# Changes to an antibody Fv against a RelE/ParE family toxin

The starting design was an antibody Fv with no settled position on its target, a bacterial RelE/ParE family toxin from a type II toxin-antitoxin system. All structures and outcomes described here were computed, and none was measured experimentally.

Target sequence: MATVEITQKALADLERLFDFIAAENPRKAREQILSVRKAFELLADHPLLGRPAEKGRRELILSRGRYGYIAKYRWLPAEDIVLILAVRHQLEAGYAGE

Starting design: VH: QVQLVQSGAEVKKPGASVKVSCKASGYTLSFRSVNWMRQAPGQGLEWMGWINPFLRFTKYADKFQGRVTFTLDTSISTAYMELSRLRSDDTAVYYCARNDTDVKAFDYWGQGTLVTVSS VL: DVVMTQSPLSLPVTLGQPASISCRSSQSDTDPDYNNSVHWYLQKPGQSPQLLIYKNRKRASGVPDRFSGSGSGTDFTLKISRVEAEDVGVYYCMQYDFEPETFGQGTKLEIK

Computed backbone of the complex, before any changes:
């Protein structure tokens, strides 16, 4: 089981996204938080779960629905660390990442 | 309006511990990380790490790993920094700060807590 | 750790004159995860630091337009077009691309 670590950038990304949802629906924000924590637990057990991306990174969908989030992460097998590098809104990724 | 209010100045002896509080108002502390910095007299700023109790992540700068502990009491919107095994070179003003979610900068700072370590 | 080198460390300025502060990063700019940008903070005498400029050139709320920032790669600059008495304090640049986040040594601006 790997240790999941998060960068300052990815942390700020998540906080921004949760603040956005919480402004309209605090209960929905809490549900999204739990979904994200469960996704990170899955990565701890299955570091290669996300699809491959550029430069040895991987991407994992953190939550479903119209407000889905995607994490970019890196598996560091020597350290047994999954490093969360960034998080984006799924709609942003579909257009901005291209 | 966002406000971070820290506990008062403390004088400690070498080998003791100190616990600095940082009470937040004007936003929900449980969704935001709290960052800790310090500034020795006449010196620049030094980042110590952060806590996000909401996502269950804590990060300590390597220099402080093993001596510092960040905690949070969400019921009173208060973050804590505890530094143990104090030395004279730990004399500094300690700051808490909020991380801005859009720009990843420290947009609001506490007023600072002077910790003096002397025999 | 990424070292941020500020210049000058002491900056006496005549009231009403321009001022310029440099900040240089020791980091490589070839990593695709780098922003290649800095934040600037001002610490006025007896106060805690306050955010002044973010992402090289964007002014924080309430910051006068006489403050501007620029730069790219590893070299960054903060400029004050006309220094006023309230601008006295220590200016810090900060990189946030790599942990630990690191500050420059500070530039103390004084009115001569």
């Amino acid at each position: 089981m790997a240790t999941v670590e998060i960068t300052q950038k990815a942390l700020a990304d998540l906080e921004r996204l949760f603040d956005f949802i919480a402004a309209e629906n605090p209960r929905k924000a809490r549900e999204q938080i739990l979904s994200v924590r469960k996704a990170f637990e899955l990565l701890a057990d299955h570091p290669l779960l996300g699809r491959p991306a550029e430069k040895g990174r991987r991407e994992l969908i953190l939550s479903r629905g119209r407000y889905g989030y995607i994490a970019k992460y890196r598996w560091l097998p020597a350290e047994d660390i999954v490093l969360i590098l960034a998080v984006r809104h799924q709609l942003e990724a579909g257009y901005a990442g291209e | 309006q966002v406000q971070l209010v820290q506990s008062g100045a403390e004088v400690k002896k070498p080998g003791a511990s100190v616990k600095v509080s940082c009470k937040a108002s004007g936003y929900t502390l449980s969704f935001r990380s709290v960052n800790w910095m310090r500034q020795a007299p006449g010196q620049g700023l030094e980042w110590m790490g952060w806590i996000n109790p909401f996502l269950r992540f804590t990060k300590y700068a390597d220099k402080f790993q093993g001596r510092v502990t960040f905690t949070l009491d969400t019921s009173i919107s208060t973050a804590y920094m505890e530094l143990s095994r104090l030395r004279s070179d730990d004399t500094a003003v300690y700051y808490c700060a909020r991380n801005d979610t859009d720009v990843k900068a420290f947009d609001y700072w506490g007023q600072g807590t002077l910790v003096t370590v002397s025999s | 750790d990424v070292v941020m080198t500020q210049s000058p460390l002491s900056l006496p300025v005549t009231l009403g004159q321009p001022a310029s502060i440099s900040c240089r990063s020791s980091q490589s700019d070839t990593d695709p995860d780098y922003n290649n940008s800095v934040h600037w903070y001002l610490q006025k005498p007896g106060q805690s630091p306050q955010l002044l400029i973010y992402k090289n050139r964007k002014r924080a709320s309430g910051v006068p337009d006489r403050f501007s920032g620029s730069g790219s790669g590893t070299d960054f600059t903060l400029k004050i077009s006309r220094v006023e008495a309230e601008d006295v304090g220590v200016y810090y640049c900060m990189q946030y691309d790599f942990e630990p986040e690191t500050f420059g040594q500070g530039t103390k601006l004084e009115i001569k």

Residues are numbered sequentially along each chain. Binder residues carry the prefix VH or VL, and unprefixed residues belong to the toxin. Each variant was built on and compared with the reference, the best design up to that point.

## VH F54->L

In CDR-H2, VH F54, which had no assignable partner, became a smaller, aliphatic leucine. Predicted binding was weaker. The Fv still could not be placed reliably, so no contact explained the loss, and the starting design remained the reference.

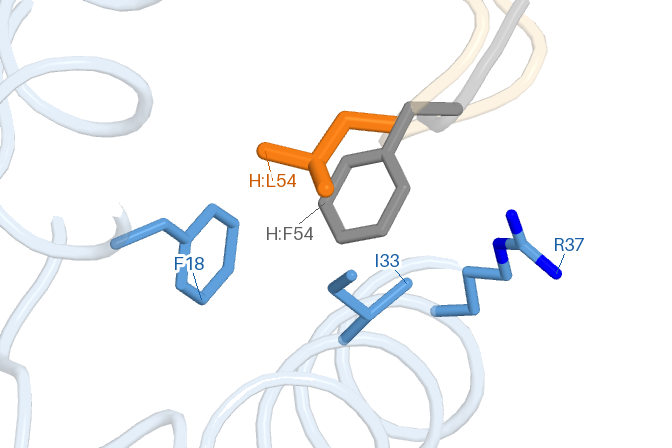
VH F54->L near toxin F18, I33 and R37, with the old side chain gray, the new one orange and the toxin residues blue. Here and below, any dashes link polar atoms that lie close in one sampled model; the text goes by what most predictions agree on, which may be fewer bonds.

## VH R32->Y + VH F57->L

This variant exchanged a positive charge in CDR-H1 for tyrosine and an aromatic ring in CDR-H2 for leucine. Computed binding went down, and neither was kept. The placement stayed uncertain, and the two effects could not be separated.

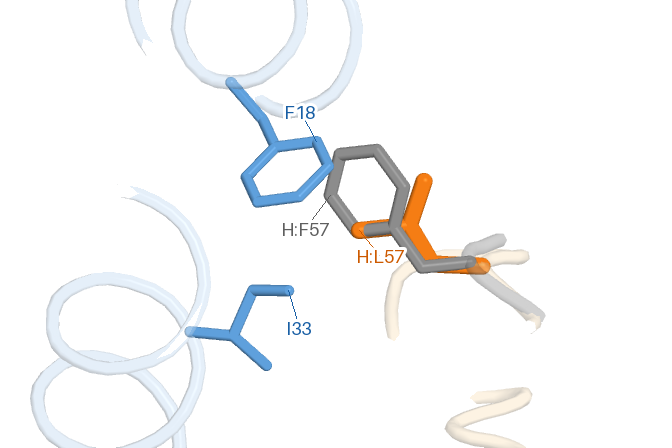
VH F57->L with toxin F18 and I33, the old binder overlaid on the new pose.

## VH W50->T + VH F106->Q

Large aromatics in CDR-H2 and CDR-H3 gave way to smaller polar residues. The predicted effect was negative, and the pair was dropped. Aromatics at these loop bases often support VH–VL packing, which may have suffered, but there was no dependable complex to inspect.

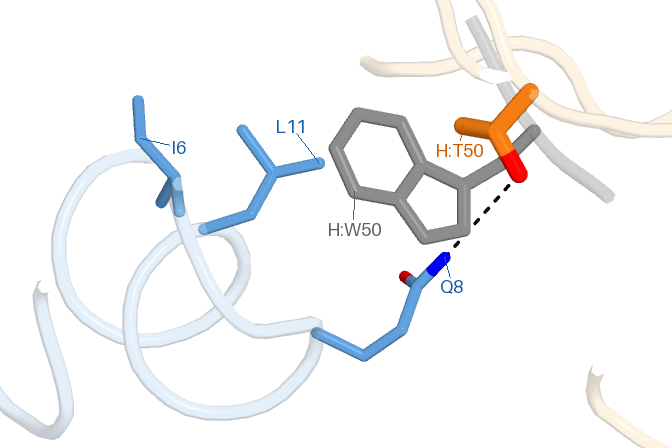
VH W50->T beside toxin I6, Q8 and L11.

## VH N52->F + VL E99->N

A small amide in CDR-H2 became a bulky ring, while CDR-L3 lost a negative charge. Together the changes were expected to hurt and were set aside. No clear binding mode emerged to suggest why.

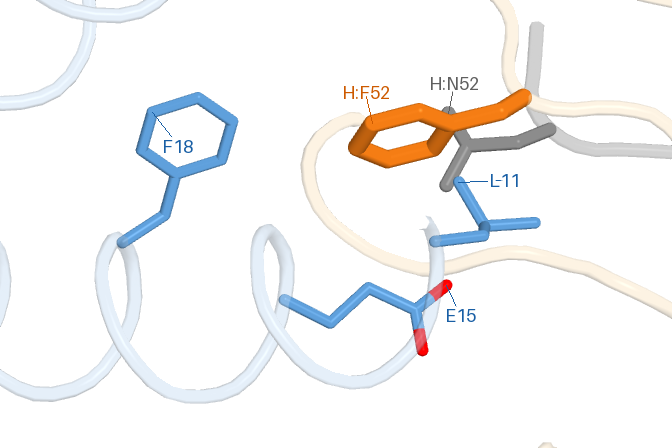
VH N52->F with toxin L11, E15 and F18.

## VH N99->D + VL P32->R

Here an acid entered CDR-H3, and a flexible, positive arginine replaced a rigid proline in CDR-L1. The variant had weaker predicted binding, so the reference stood. Its orientation on the toxin was unresolved.

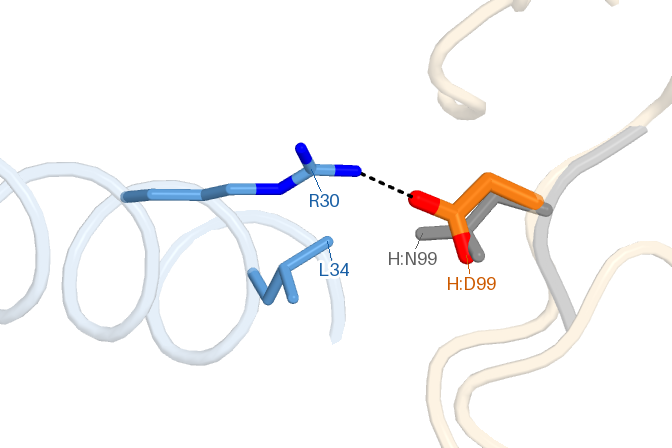
VH N99->D with toxin R30 and L34, the old binder superposed on the new pose.

## VH S33->I + VH D102->E

A small hydroxyl side chain in CDR-H1 became branched and hydrophobic, and an acid in CDR-H3 grew by a methylene. Computed binding fell, and both changes were discarded. The model was again too uncertain to supply a cause.

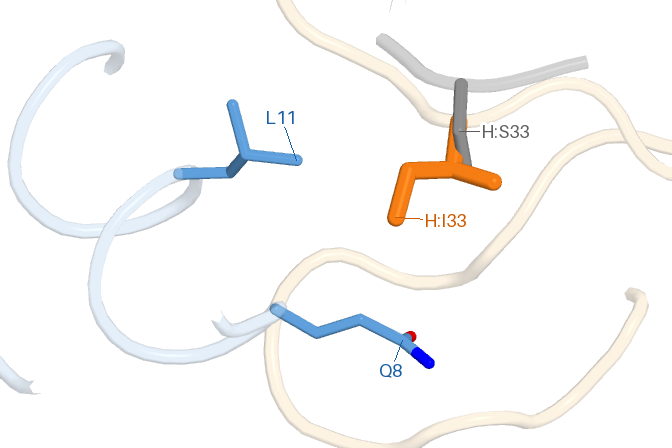
VH S33->I near toxin Q8 and L11, the old binder laid onto the new pose.

## VH T101->N + VH F106->L

Both changes lay in CDR-H3, putting an amide in place of threonine and a leucine in place of a ring. Their predicted effect was negative, with no trustworthy contacts to interpret. The reference was unchanged.

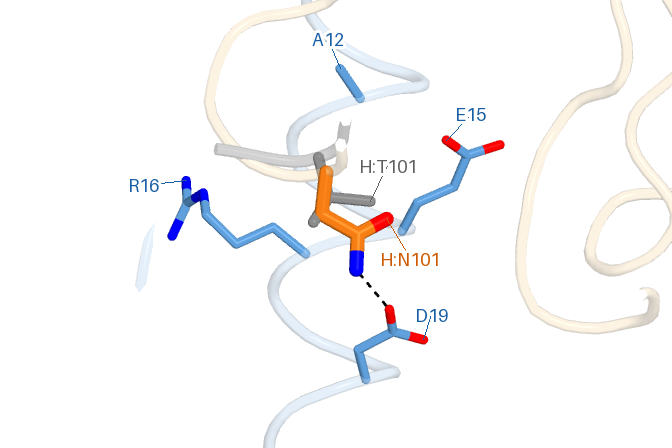
VH T101->N among toxin A12, E15, R16 and D19.

## VH S33->W + VL E99->Y

Large aromatics replaced the CDR-H1 serine and the CDR-L3 glutamate. The combination was expected to hurt and was not kept. The extra aromatic surface did not settle the Fv on any site.

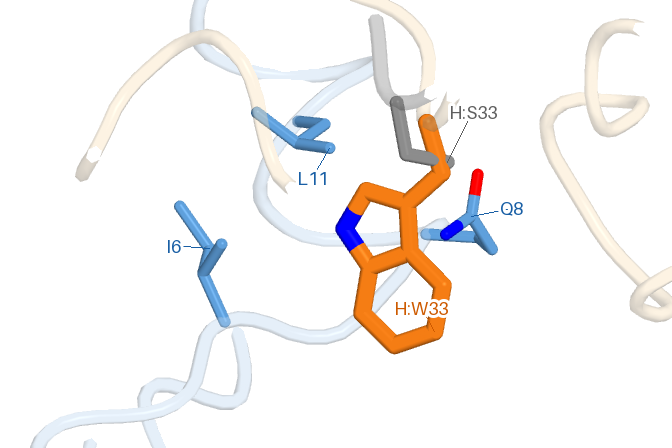
VH S33->W with toxin I6, Q8 and L11, the old binder overlaid on the new pose.

## VH S33->M + VL D31->Y

The same serine became a flexible methionine, and a CDR-L1 aspartate became tyrosine. Predicted binding weakened, the placement remained doubtful, and the reference held. Every larger residue tried at VH S33 had fared worse, hinting at a preference for a small side chain, though each came with a second change.

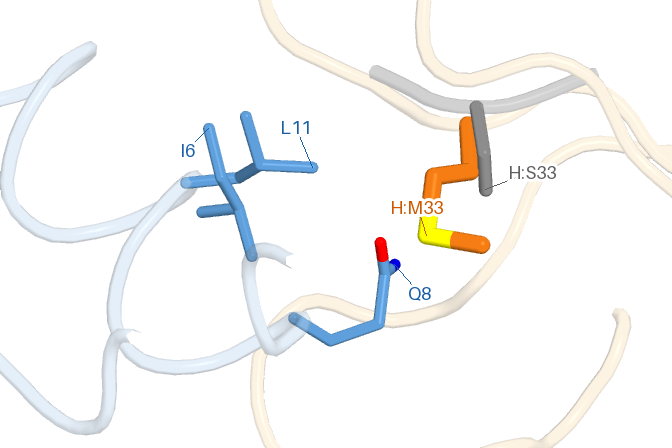
VH S33->M with toxin I6, Q8 and L11, the old binder superposed on the new pose.

## VH F31->E

In CDR-H1, hydrophobic VH F31, whose partners were undefined, became a negatively charged glutamate. Computed binding rose sharply, and this variant became the reference.

The Fv now had a well-defined position, with CDR-H2 against a hydrophobic patch around L14, F18 and I33, CDR-H3 over A12 and D13, and CDR-L3 at K9. Yet VH E31 itself only grazed E15, so its contacts did not explain the gain. Losing the ring or adding the charge may have favored one orientation over competing ones.

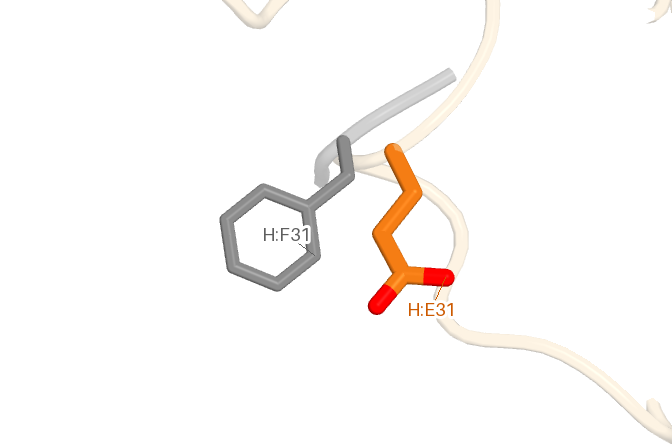
VH F31->E, the old binder laid onto the new pose, with no toxin residue close enough to draw.

## VH K104->H + VL D97->S

VH K104 in CDR-H3 had rested on A12 and formed a salt bridge with D13, while VL D97 in CDR-L3 had paired with K9. Replacing both had a negative predicted effect, and the reference stayed.

VH H104 lay against A12 and D13 and hydrogen-bonded to R16, but VL S97 found no lasting partner. Packing of VL Y96 on K9 and VH T101 on A12 also disappeared, and VL D33 came close to the like-charged E59. The new hydrogen bond probably could not repay the lost charge pairing and packing.

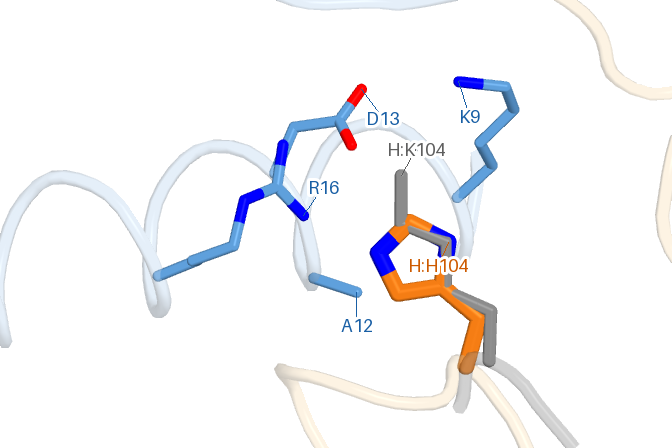
VH K104->H with toxin K9, A12, D13 and R16.

## VH N52->H + VL D31->S

VH N52 in CDR-H2 had touched L11 and hydrogen-bonded to E15, and VL D31 in CDR-L1 had made salt bridges with R57 and K72. With histidine and serine in their places, predicted binding was much weaker, and the variant was dropped.

The Fv lost its defined position altogether. Histidine may have fitted poorly beside L11 and E15, or the light chain may have needed its acidic anchor; this pair could not distinguish the two.

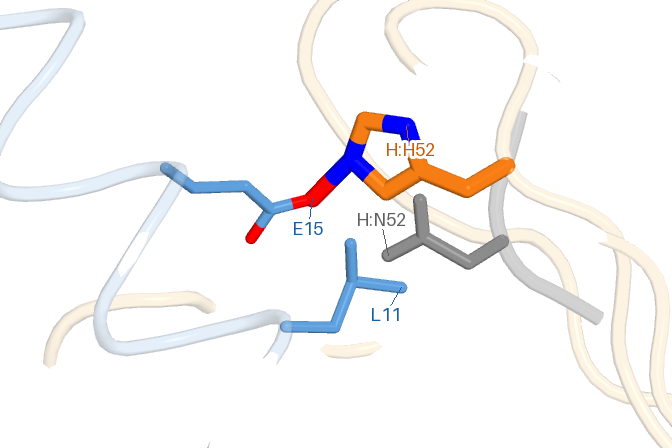
VH N52->H beside toxin L11 and E15.

## VH F54->L + VH T101->P

VH F54 had covered L14, E15, F18 and I33, and VH T101 had sat against A12 and E15. With leucine and proline there, computed binding went up, and both passed into the reference.

VH L54 retained E15, F18 and I33, while VH P101 kept the threonine's partners and added R16. The backbone of VH S33 gained a hydrogen bond to E15, and VH E31 reached F18, although it also approached the like-charged D19. Salt bridges from VL D29 to K55 and R57, and from VL D31 to K72, were lost.

Proline may have stiffened CDR-H3 in a shape suited to the helix. The leucine alone had been unfavorable in the starting design, so either its effect depended on context or the proline outweighed it.

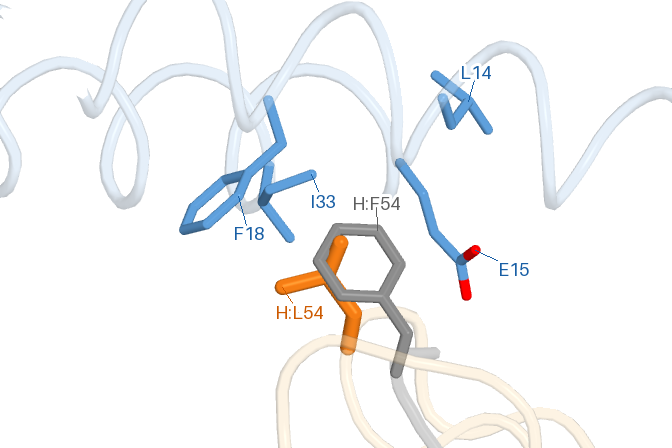
VH F54->L against toxin L14, E15, F18 and I33.

## VH K104->E

This change reversed the charge of the lysine that touched A12 and paired with D13. Predicted binding was essentially unchanged, and the reference kept lysine.

VH E104 sat unfavorably near D13 but made a salt bridge with R16, which also gained a backbone hydrogen bond with VH P101. With opposite charges side by side on this helix, the position apparently traded one partner for another.

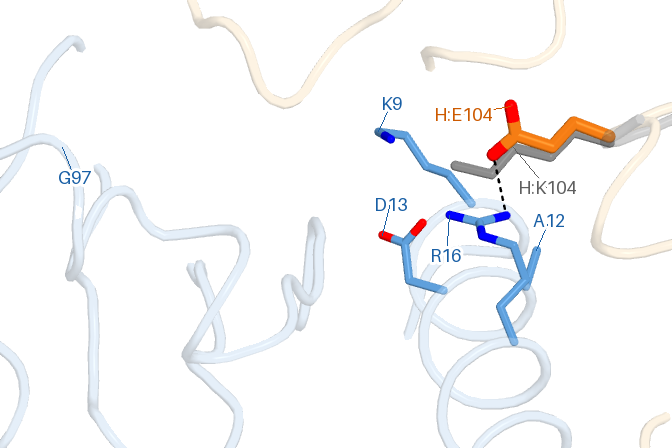
VH K104->E with toxin K9, A12, D13 and R16.

## VH F57->L + VH D107->A

VH F57 in CDR-H2 had leaned on I6 and F40, whereas VH D107 in CDR-H3 had no persistent contact with the toxin. The predicted effect was positive, making this variant the reference.

VH L57 lay against R37 instead, and VH A107 stayed out of contact. In CDR-H1, VH S30 gained hydrogen bonding to R30 and VH R32 packed against E15. The VH N52 hydrogen bond to E15 was lost, as was packing of VH W50 on Q8 and VH L55 on L11.

The heavy-chain loops seemed to have resettled, perhaps through the smaller leucine or an indirect effect of alanine on CDR-H3. Neither change was isolated, and the same leucine had earlier been part of an unfavorable pair.

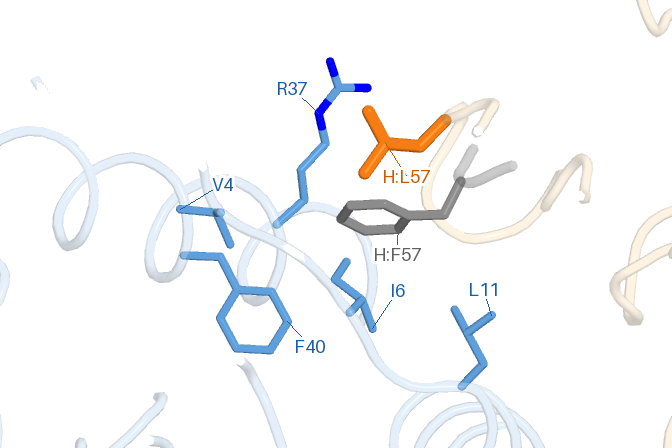
VH F57->L with toxin V4, I6, L11, R37 and F40.

## VH K104->E + VL P32->E

VH K104 now touched K9 and A12 and paired with D13, while VL P32 only brushed K55 and R57. Making both glutamate left computed binding about level, and neither was adopted.

VH E104 bridged to K9 and R16 and still touched A12, but lay near acidic D13, as VL E32 did near E54. Meanwhile K9 lost its contacts with VL S37, VL Y96 and VL D97. The heavy chain's gain at K9 was plausibly cancelled by the light chain's loss.

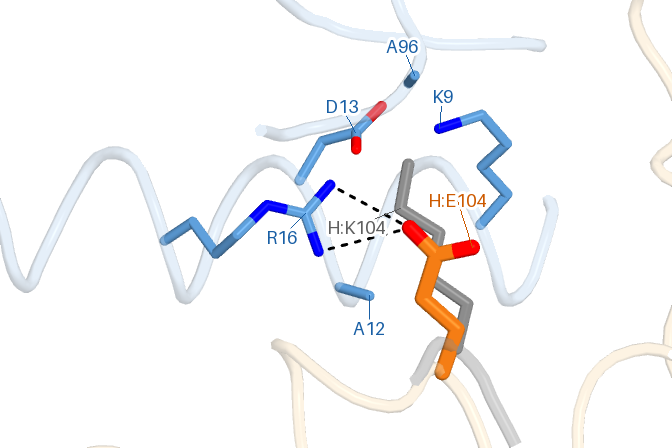
VH K104->E among toxin K9, A12, D13, R16 and A96.

## VH L55->Y

VH L55 in CDR-H2 had nestled against L14, I33 and R37, with a backbone hydrogen bond to R37. Tyrosine was expected to hurt, so leucine stayed.

VH Y55 kept L14 and I33 and reached V36, but let go of R37. Hydrogen bonding between VH S30 and R30 also vanished, although VH W50 gained packing and VH N52 regained its bond to E15. The longer ring probably shifted the loops away from the helix carrying R30 and R37.

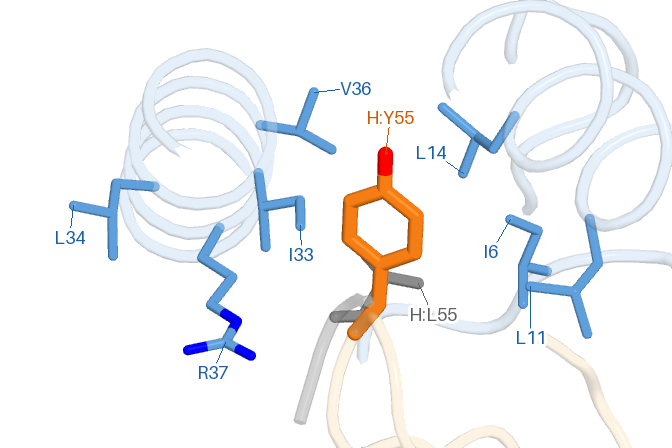
VH L55->Y with toxin residues including L14, I33, V36 and R37.

## VH R56->G + VL Y96->S

VH R56 in CDR-H2 had lain along L34 with a backbone hydrogen bond to R37, and VL Y96 in CDR-L3 had covered Q8 and K9. Cutting both side chains back weakened predicted binding, and the reference was retained.

VH G56 scarcely reached R37, and VL S96 had no stable contact. VH S30 also lost R30, and VH L55 lost I33. Reduced packing was the likely cause, possibly compounded by glycine's flexibility, though the cost could not be divided between the changes.

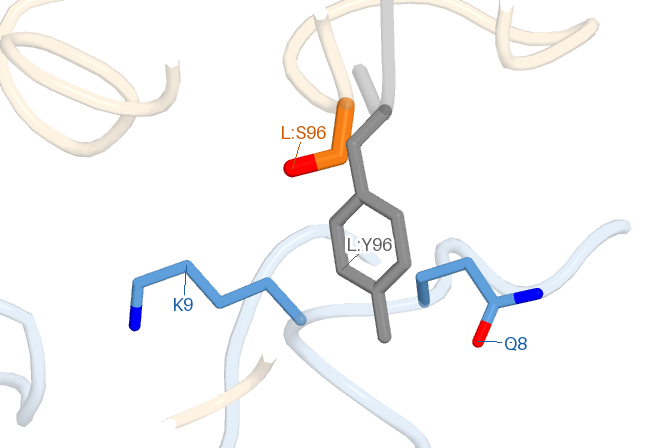
VL Y96->S beside toxin Q8 and K9.

## The final design and what the predictions favor

The best design carried VH F31->E + VH F54->L + VH F57->L + VH T101->P + VH D107->A. Its predicted binding was far stronger than that of the start, and its interface was modelled with confidence.

Final design: VH: QVQLVQSGAEVKKPGASVKVSCKASGYTLSERSVNWMRQAPGQGLEWMGWINPLLRLTKYADKFQGRVTFTLDTSISTAYMELSRLRSDDTAVYYCARNDPDVKAFAYWGQGTLVTVSS VL: DVVMTQSPLSLPVTLGQPASISCRSSQSDTDPDYNNSVHWYLQKPGQSPQLLIYKNRKRASGVPDRFSGSGSGTDFTLKISRVEAEDVGVYYCMQYDFEPETFGQGTKLEIK

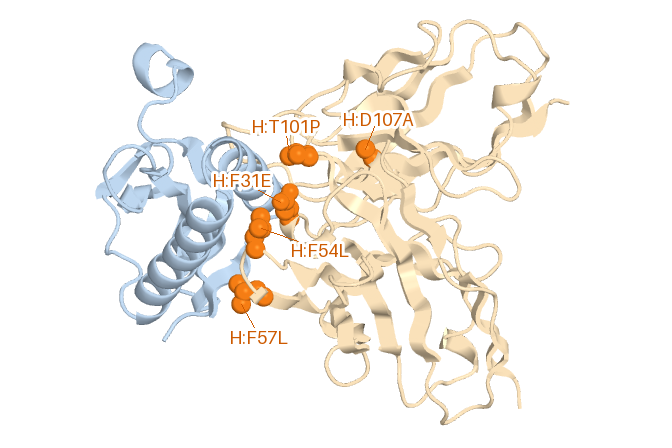
The final complex, with the toxin pale blue, the binder pale orange and side chains that differ from the start as orange spheres.

The predictions favored a binder that matched the mixed charges of the helix from Q8 to D19. VL D97 paired with K9, VH K104 with D13, VH D102 with R16 and VH R32 with D19. VL Y34, VL S37 and VL Y96 also surrounded K9, while VH F106 met Q8, VH W50 met L11 and VH P101 covered A12. Small, polar VH S33 hydrogen-bonded to E15. Glutamate at VH position 31 was the only change shown to improve computed binding by itself, and it finally lay against F18 and paired with R30.

On the neighboring surface formed by L14, F18, I33 and R37, the predictions favored leucines at VH positions 54, 55 and 57, with the clearest evidence at 55, and the long side chain of VH R56 over L34.

They argued against tyrosine at VH position 55 and, from paired changes only, against enlarging VH S33 or VH N52, shrinking VH W50, VH R56 or VH F106, removing the acid at VL D31, or stripping K9 of its light-chain partners. Either lysine or glutamate was tolerated at VH position 104, where new salt bridges brought no predicted gain when they came at the expense of existing ones.